# Fitting a helical minibinder to a DUF3303 protein

A surface that mixes oily and charged side chains poses a double problem: a binder must cover the hydrophobic groups while leaving the polar ones either a partner or access to water. This site on a DUF3303 domain-containing protein from Paenibacillaceae was such a surface. Largely helical, it set leucine, isoleucine and phenylalanine among lysines, arginines and acidic residues.

Target sequence: MSTIRGALHCCHGVFTKEQRVVYKNIWEELKTRRLDITELETGYQYHFPGDSETLRLVNEWVSMERKCCPFLTFTVIANNEDEPVLLQLTGNEEAKAFLRTDIESNIGMIINQS

Starting design: QSEIDREVDRYLRELQRLLREEGLGHDISDSEYRQIRRVFYRLVRRYARSNGRARLILSRFIRAFIAKAIILLDARRRRRRRRRRRRR

Predicted structure:
Amino acid sequence: MSTIRGALHCCHGVFTKEQRVVYKNIWEELKTRRLDITELETGYQYHFPGDSETLRLVNEWVSMERKCCPFLTFTVIANNEDEPVLLQLTGNEEAKAFLRTDIESNIGMIINQS
Amino acid sequence: QSEIDREVDRYLRELQRLLREEGLGHDISDSEYRQIRRVFYRLVRRYARSNGRARLILSRFIRAFIAKAIILLDARRRRRRRRRRRRR
């Protein structure tokens, strides 16, 4: 089975319809909480508030996103609650280019959720 | 060029197949489809001169993009079906 077919089936079969709603809700909530996106040598770093609920959402998002994007490495940095939670998405040069394109294209702006 | 267009069409046919499998074929607008086509065209064109390894990574990018699009379309369909049920 080709990498494209296998990966699409995996993403398709990993999330139930109920889980897709959960994923969408977490993604939308994290976008509203996001403070900044900065560039790293091998990827991008997302900055979020440091409160416990935000950290819970970040971790839940990572647990889901890693199933769809196995070409990325996910690093969560959580200090005390007064400091931002940092989420690093990293990979090889092609993976970083994908992240830049994904950030710039913003599939959520293409597919209207209203 | 025609080779780029053929490759873009291949990815779009895969998107259309998956939309049909999920029953979402009527839930994507022509405008949304055209915007996705433009993203695929930009990606394929950017990597048109790349070797086979770079093209494997390209396919992974497009795969993730399609998966996210399906998630968003399905969520929107569920919301719109709830609205329609209040009329019945």

The starting design was an arginine-rich, 88-residue minibinder that met the target mainly through its third helix, with support from the other two. Each trial made one or more substitutions in the baseline, meaning the best design up to that point. All structures and binding outcomes here were computed, so they are plausible estimates and not measurements.

## Trial 1: F61H/R78K

In silico, the F61H/R78K variant's affinity declined relative to the baseline, which stayed in place. On the binder's third helix, F61 had rested against target F71, E94, A95 and F98, while R78 lay near the like charge of target K17. The variant could not be placed reliably. Histidine may have been too polar for that largely hydrophobic patch, and lysine kept the positive charge, but their effects could not be separated.

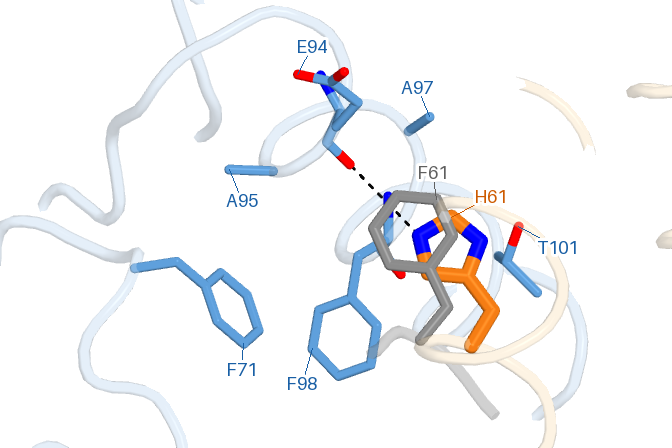
F61H near target F71, E94, A95 and F98, with the old side chain gray, the new one orange and target residues blue, as in all the close-ups. In every panel, a dashed line is a polar contact in that particular model; a bond that most other predictions lack is treated as absent in the text.

## Trial 2: A69R

The predicted verdict on A69R was reduced binding, and it was discarded. Binder A69, on the third helix, had touched target I107. With arginine there, no dependable arrangement of the complex emerged. A long, charged side chain probably fitted poorly where a methyl group had met a hydrophobic neighbor.

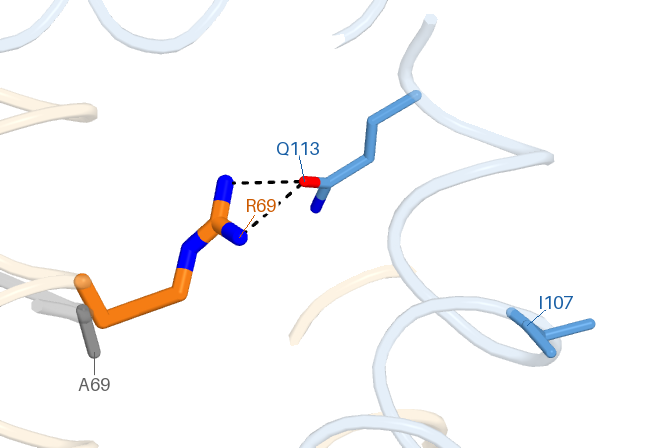
A69R with target I107 and Q113.

## Trial 3: I57H/R60H/R63M

It seemed that I57H/R60H/R63M, when placed in the baseline, was unfavorable to modelled binding, so none was kept. Along the third helix, binder I57 had leaned on target E94, R60 had grazed target F71, and R63 had lain against target L8. The variant's position was uncertain, leaving no contacts to show which substitution mattered.

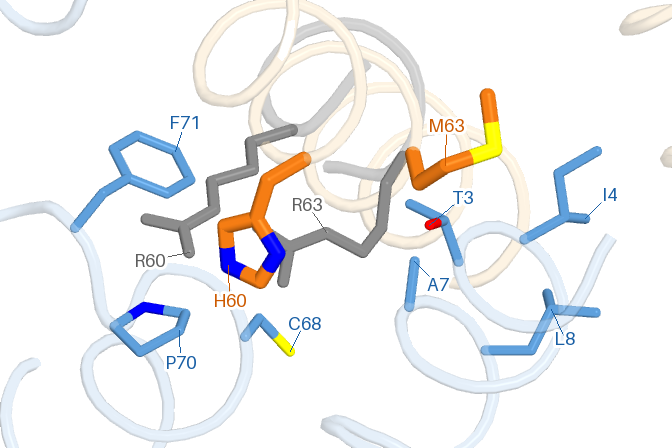
R63M and R60H with target residues including L8, P70 and F71.

## Trial 4: A67S

The A67S variant's computed affinity improved over the baseline, and it became the new baseline. Binder A67, midway along the third helix, had simply touched target C11. Serine formed hydrogen bonds to the C11 backbone and to target H12, and also nestled against H12. Binder L18 and I71 gained contact with that histidine, although binder E22 lost its hydrogen bond to it. The likely advantage was a hydroxyl that reached polar partners while adding little bulk.

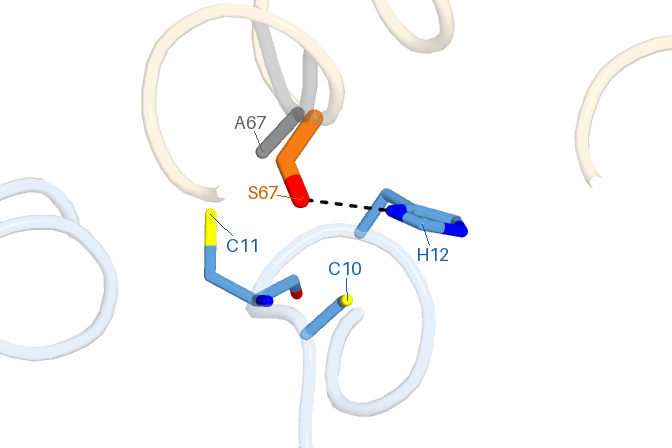
A67S with target C10, C11 and H12.

## Trial 5: R78L

For R78L, the predicted verdict was improved binding, and leucine was carried forward. Binder R78, further along the same helix, had pressed against target K17, bringing positive charges together. Leucine removed that pairing and settled against target V21. Elsewhere, binder E32 gained a hydrogen bond to the backbone of target N112. Relief of repulsion and the new hydrophobic contact were both plausible explanations.

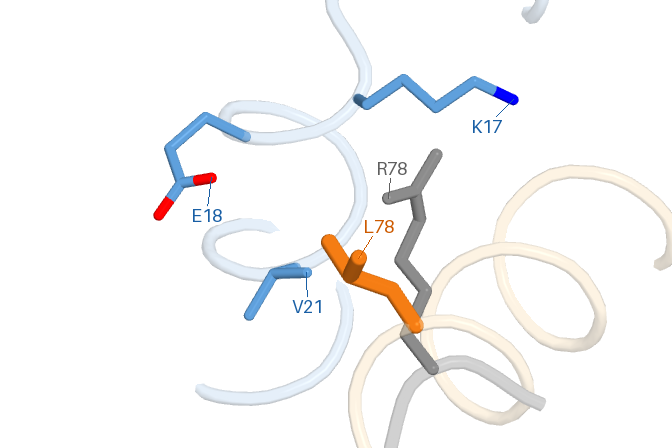
R78L with target K17, E18 and V21.

## Trial 6: R60Q/L73I

Placed in the baseline, R60Q/L73I appeared favorable to modelled binding, and both substitutions were retained. Binder R60 had rested on target F71, which glutamine only brushed. At binder position 73, isoleucine preserved leucine's contact with target I111.

Nearby, binder V39 gained contact with target S105, and binder R76 moved its hydrogen bond from the backbone of target N112 to that of I111. Binder E32 and R42 lost hydrogen bonds. These mixed shifts did not clearly explain the gain.

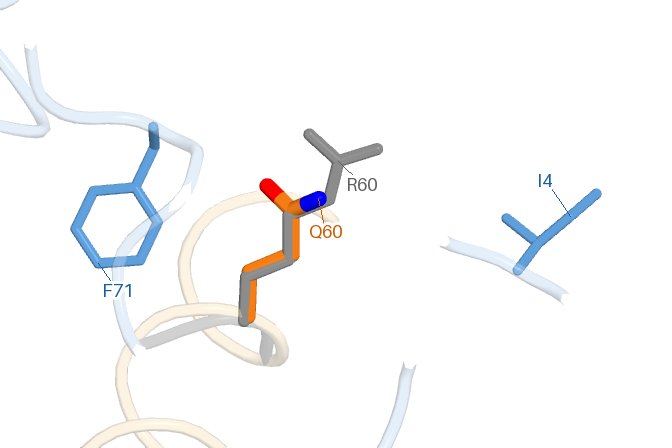
R60Q with target I4 and F71.

## Trial 7: I36R/R79K

In silico, the I36R/R79K variant's affinity fell far below that of the baseline, and it was rejected. Binder I36, on the second helix, had sat at the edge of target I107, I110 and I111. Binder R79, on the third, had been close to positively charged target K24. No trustworthy pose was found. Introducing a charge beside the isoleucines was a plausible cause, since R79K conserved its charge, but neither was tested alone.

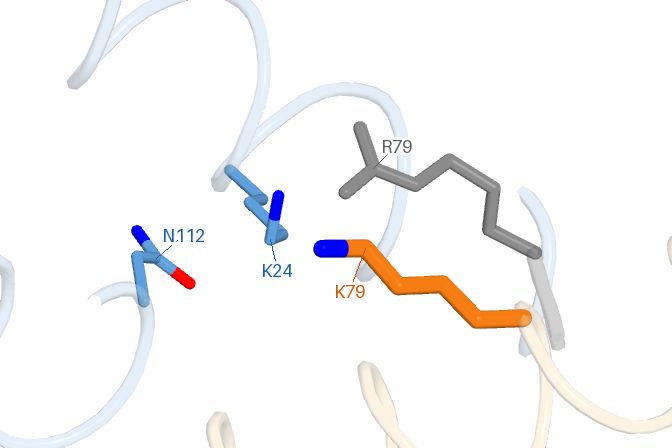
R79K near target K24 and N112, with the variant laid onto the earlier design's pose.

## Trial 8: R46Y/F61Y

The computed verdict on R46Y/F61Y was greatly reduced binding, so the baseline stood. Binder R46, on the second helix, had only skimmed target A97, whereas binder F61 lay against target F71, E94, A95 and F98. The variant's binding mode was unresolved. As with histidine earlier, a polar group at position 61 may have been costly to bury, though tyrosine at 46 could also have contributed.

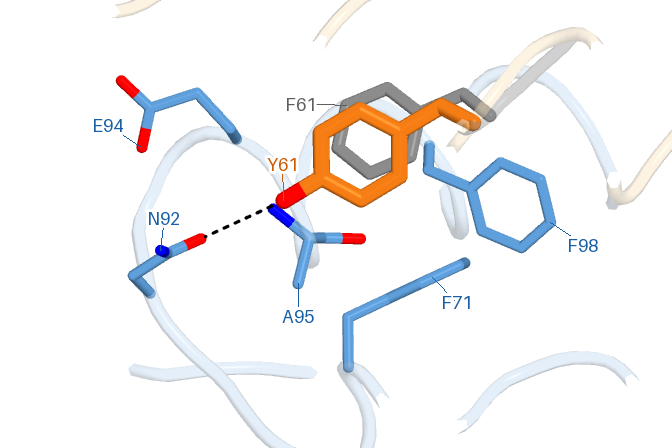
F61Y with target F71, N92, E94, A95 and F98.

## Trial 9: A64S/R79E

It seemed that A64S/R79E was favorable to predicted binding, and the pair joined the baseline. At binder position 64, serine kept alanine's contact with target F71 and added a hydrogen bond to the backbone of target C68. At position 79, glutamate replaced a like-charge encounter with target K24 by a salt bridge. It also touched target V21 and hydrogen-bonded to target N25. Both changes made chemical sense, so neither could take sole credit.

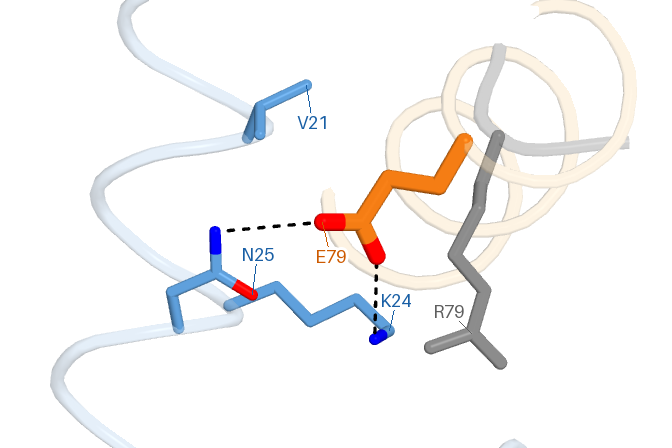
R79E with target V21, K24 and N25.

## Trial 10: R46E

The R46E variant's modelled affinity was on par with the baseline, and arginine stayed. Binder R46 by then rested against target A97, which glutamate hardly reached. Alanine offers no charge to pair with, which may explain why reversing this one mattered little.

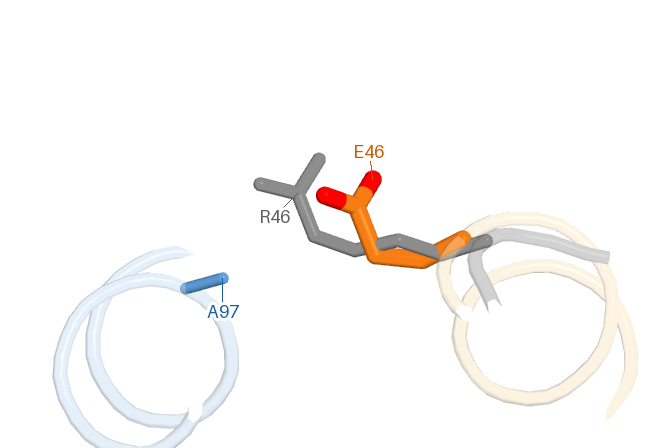
R46E with target A97.

## Trial 11: S64Y/K68Y/R76L

For S64Y/K68Y/R76L, the predicted verdict was sharply reduced binding, and all were dropped. Each replaced a polar contact on the third helix. Binder S64 had hydrogen-bonded to the target C68 backbone, binder K68 had formed salt bridges with target E65 and D102, and binder R76 had hydrogen-bonded to target S114 and the I111 backbone. The complex could not be modelled with confidence. Lost partners and crowding by the tyrosines were both possible causes.

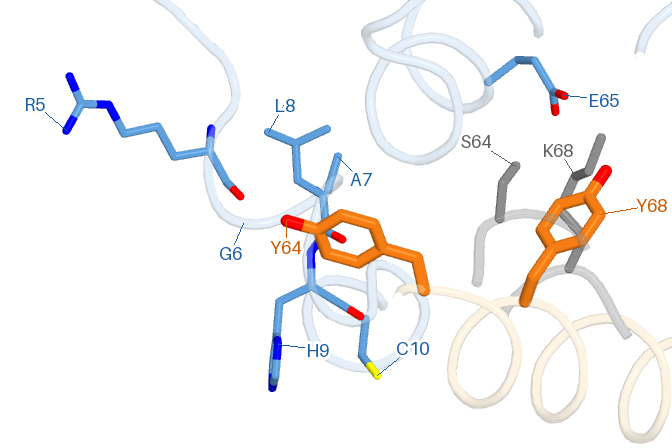
K68Y and S64Y near target L8, H9, C10 and E65, with the variant laid onto the earlier design's pose.

## Trial 12: S67R/K68A

In the baseline, S67R/K68A appeared strongly unfavorable to computed binding, and the pair was set aside. Binder S67 had hydrogen-bonded to target C11 and H12, and binder K68 had paired with target E65 and D102. Again, no reliable placement emerged. Arginine was perhaps too large for serine's niche, and alanine could form no salt bridge. This trial and the preceding one both removed binder K68, implicating it without isolating it.

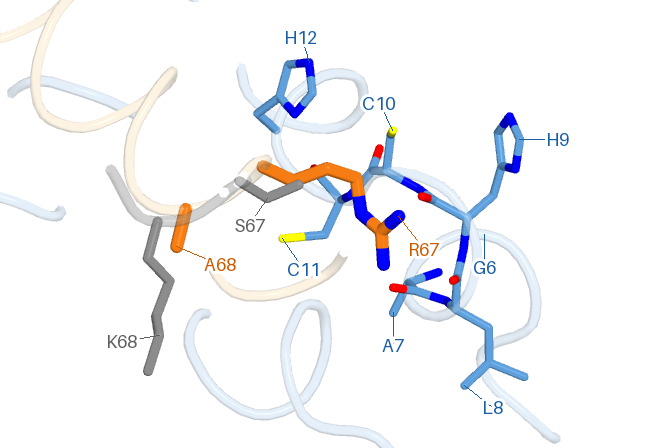
K68A and S67R near target C10, C11 and H12, with the variant laid onto the earlier design's pose.

## Trial 13: E32Q

In silico, the E32Q variant's affinity matched the baseline, so it was not adopted. Binder E32, on the second helix, had touched target I110. Glutamine kept that contact and hydrogen-bonded to the backbones of target I110 and I111. Such bonds near the target's chain end may merely have replaced bonds to water.

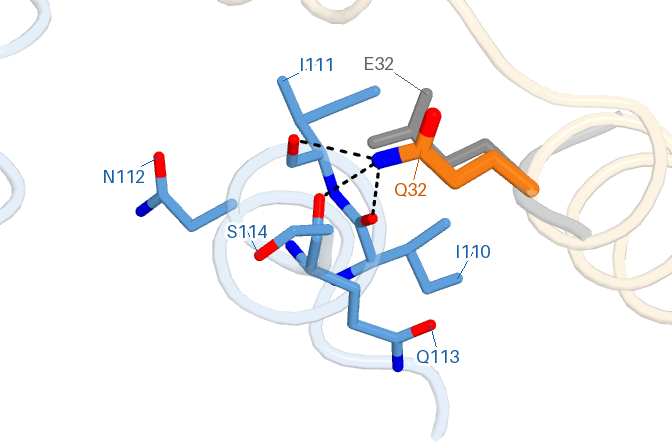
E32Q with target I110, I111 and N112.

## Trial 14: L78Q

The predicted verdict on L78Q was essentially unchanged binding, and leucine remained. Both side chains lay against target K17 and V21. Glutamine added a hydrogen bond to the K17 backbone, while binder Y47 lost one to the backbone of target E94. Since a polar, neutral residue served about equally well, the earlier benefit of R78L probably owed more to removing positive charge than to adding hydrophobicity.

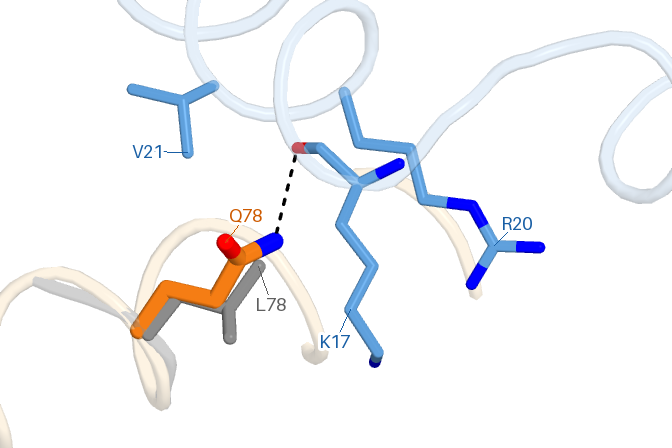
L78Q with target K17, R20 and V21.

## Trial 15: R53Y

It seemed that R53Y was inconsequential for modelled binding, and the baseline was left alone. Binder R53, early in the third helix, had formed a salt bridge with target E94, whereas tyrosine made no lasting contact with the target. The bridge apparently contributed little, as is common for ion pairs exposed to water.

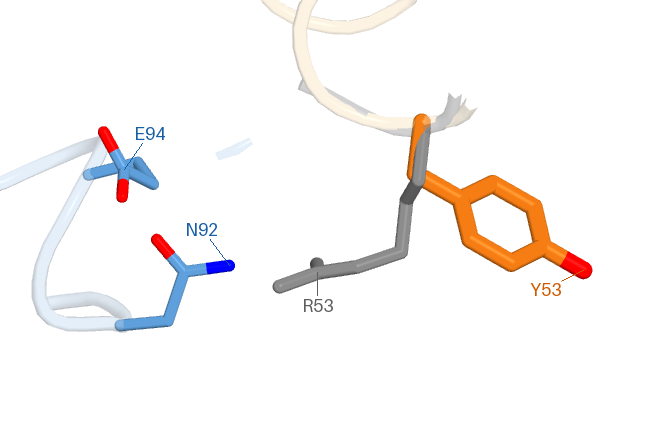
R53Y with target N92 and E94.

## Trial 16: Y47Q/F61L/A69T

The Y47Q/F61L/A69T variant's computed affinity rose above the baseline, and all three substitutions were carried forward. Binder Y47, on the second helix, had touched target E94 and hydrogen-bonded to its backbone, but glutamine made no persistent contact. Threonine at 69 likewise gave up alanine's faint contact with target I107. Leucine at 61 kept target F71, E94 and F98 as neighbors and exchanged A95 for P70.

Binder R42, A54 and I57 gained contacts with target T101, E94 and F71, respectively. Meanwhile, binder S64 left target F71, S67 lost its hydrogen bond to the target C11 backbone, and K68 lost its bridge to target D102. A smaller, still nonpolar residue at 61 may have let the helices settle differently, but no variant isolated that effect.

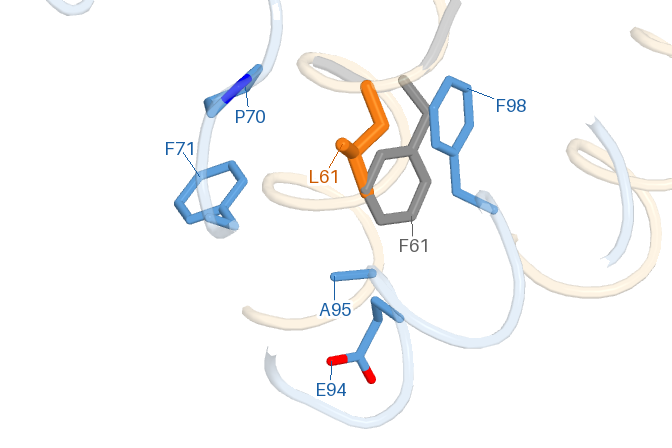
F61L with target P70, F71, E94, A95 and F98.

## Trial 17: R46E/R76Q

For R46E/R76Q, the predicted verdict was reduced binding, and neither was kept. Glutamate at binder position 46 preserved contact with target A97. Binder R76 had spanned target K24 and I111, but the shorter glutamine reached only K24. Because R46E alone had been neutral, suspicion fell on R76Q, although that earlier test used a different baseline.

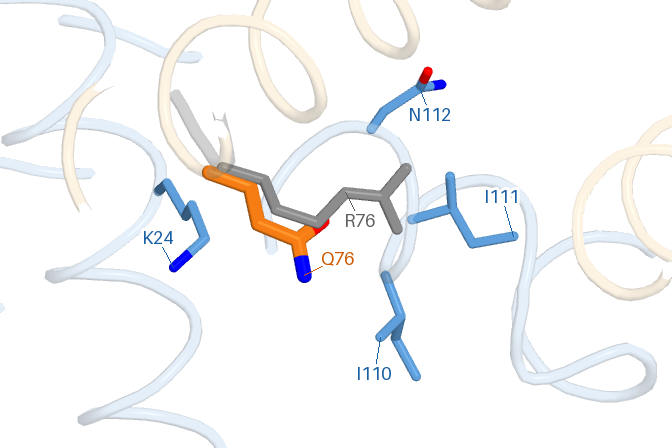
R76Q with target K24, I110, I111 and N112.

## What the target asks of a binder

The best design overall came from trial 16 and carried Y47Q/R60Q/F61L/A64S/S67/A69T/L73I/R78L/R79E, with S67 arising from the A67S substitution. Its predicted binding was far better than that of the starting design, and its interface was modelled with confidence.

Final design: QSEIDREVDRYLRELQRLLREEGLGHDISDSEYRQIRRVFYRLVRRQARSNGRARLILSQLIRSFISKTIILIDARRLERRRRRRRRR

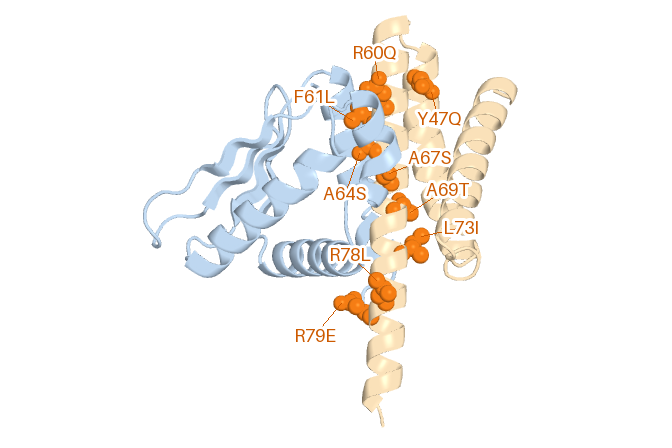
The final complex, with the target pale blue, the binder pale orange and side chains that differ from the start as orange spheres.

The predictions favored hydrophobic cover from the second and third helices. Binder L43, I57, L61 and F65 covered the target's F71 and F98 region, binder I36 and I73 met target I107 and I111, and binder I71 lay against target H12, F15 and Y23. Position 61 accommodated leucine or phenylalanine, while variants containing histidine or tyrosine there fared worse.

In the middle of the third helix, the predictions favored small hydrogen-bonding residues: serine at 67 for target H12 and, less certainly, at 64 for the target C68 backbone. They also supported keeping lysine at 68 opposite target E65 and a long side chain at 76 to reach target I111. Facing the target's basic K17 and K24, they favored a neutral residue at 78 and probably an acidic one at 79.

The modelled liabilities were positive charge beside those lysines, arginine at 69 and possibly 36, and, tentatively, bulk at 64 or 67. Changing polar contacts at binder positions 32 and 53 made little predicted difference.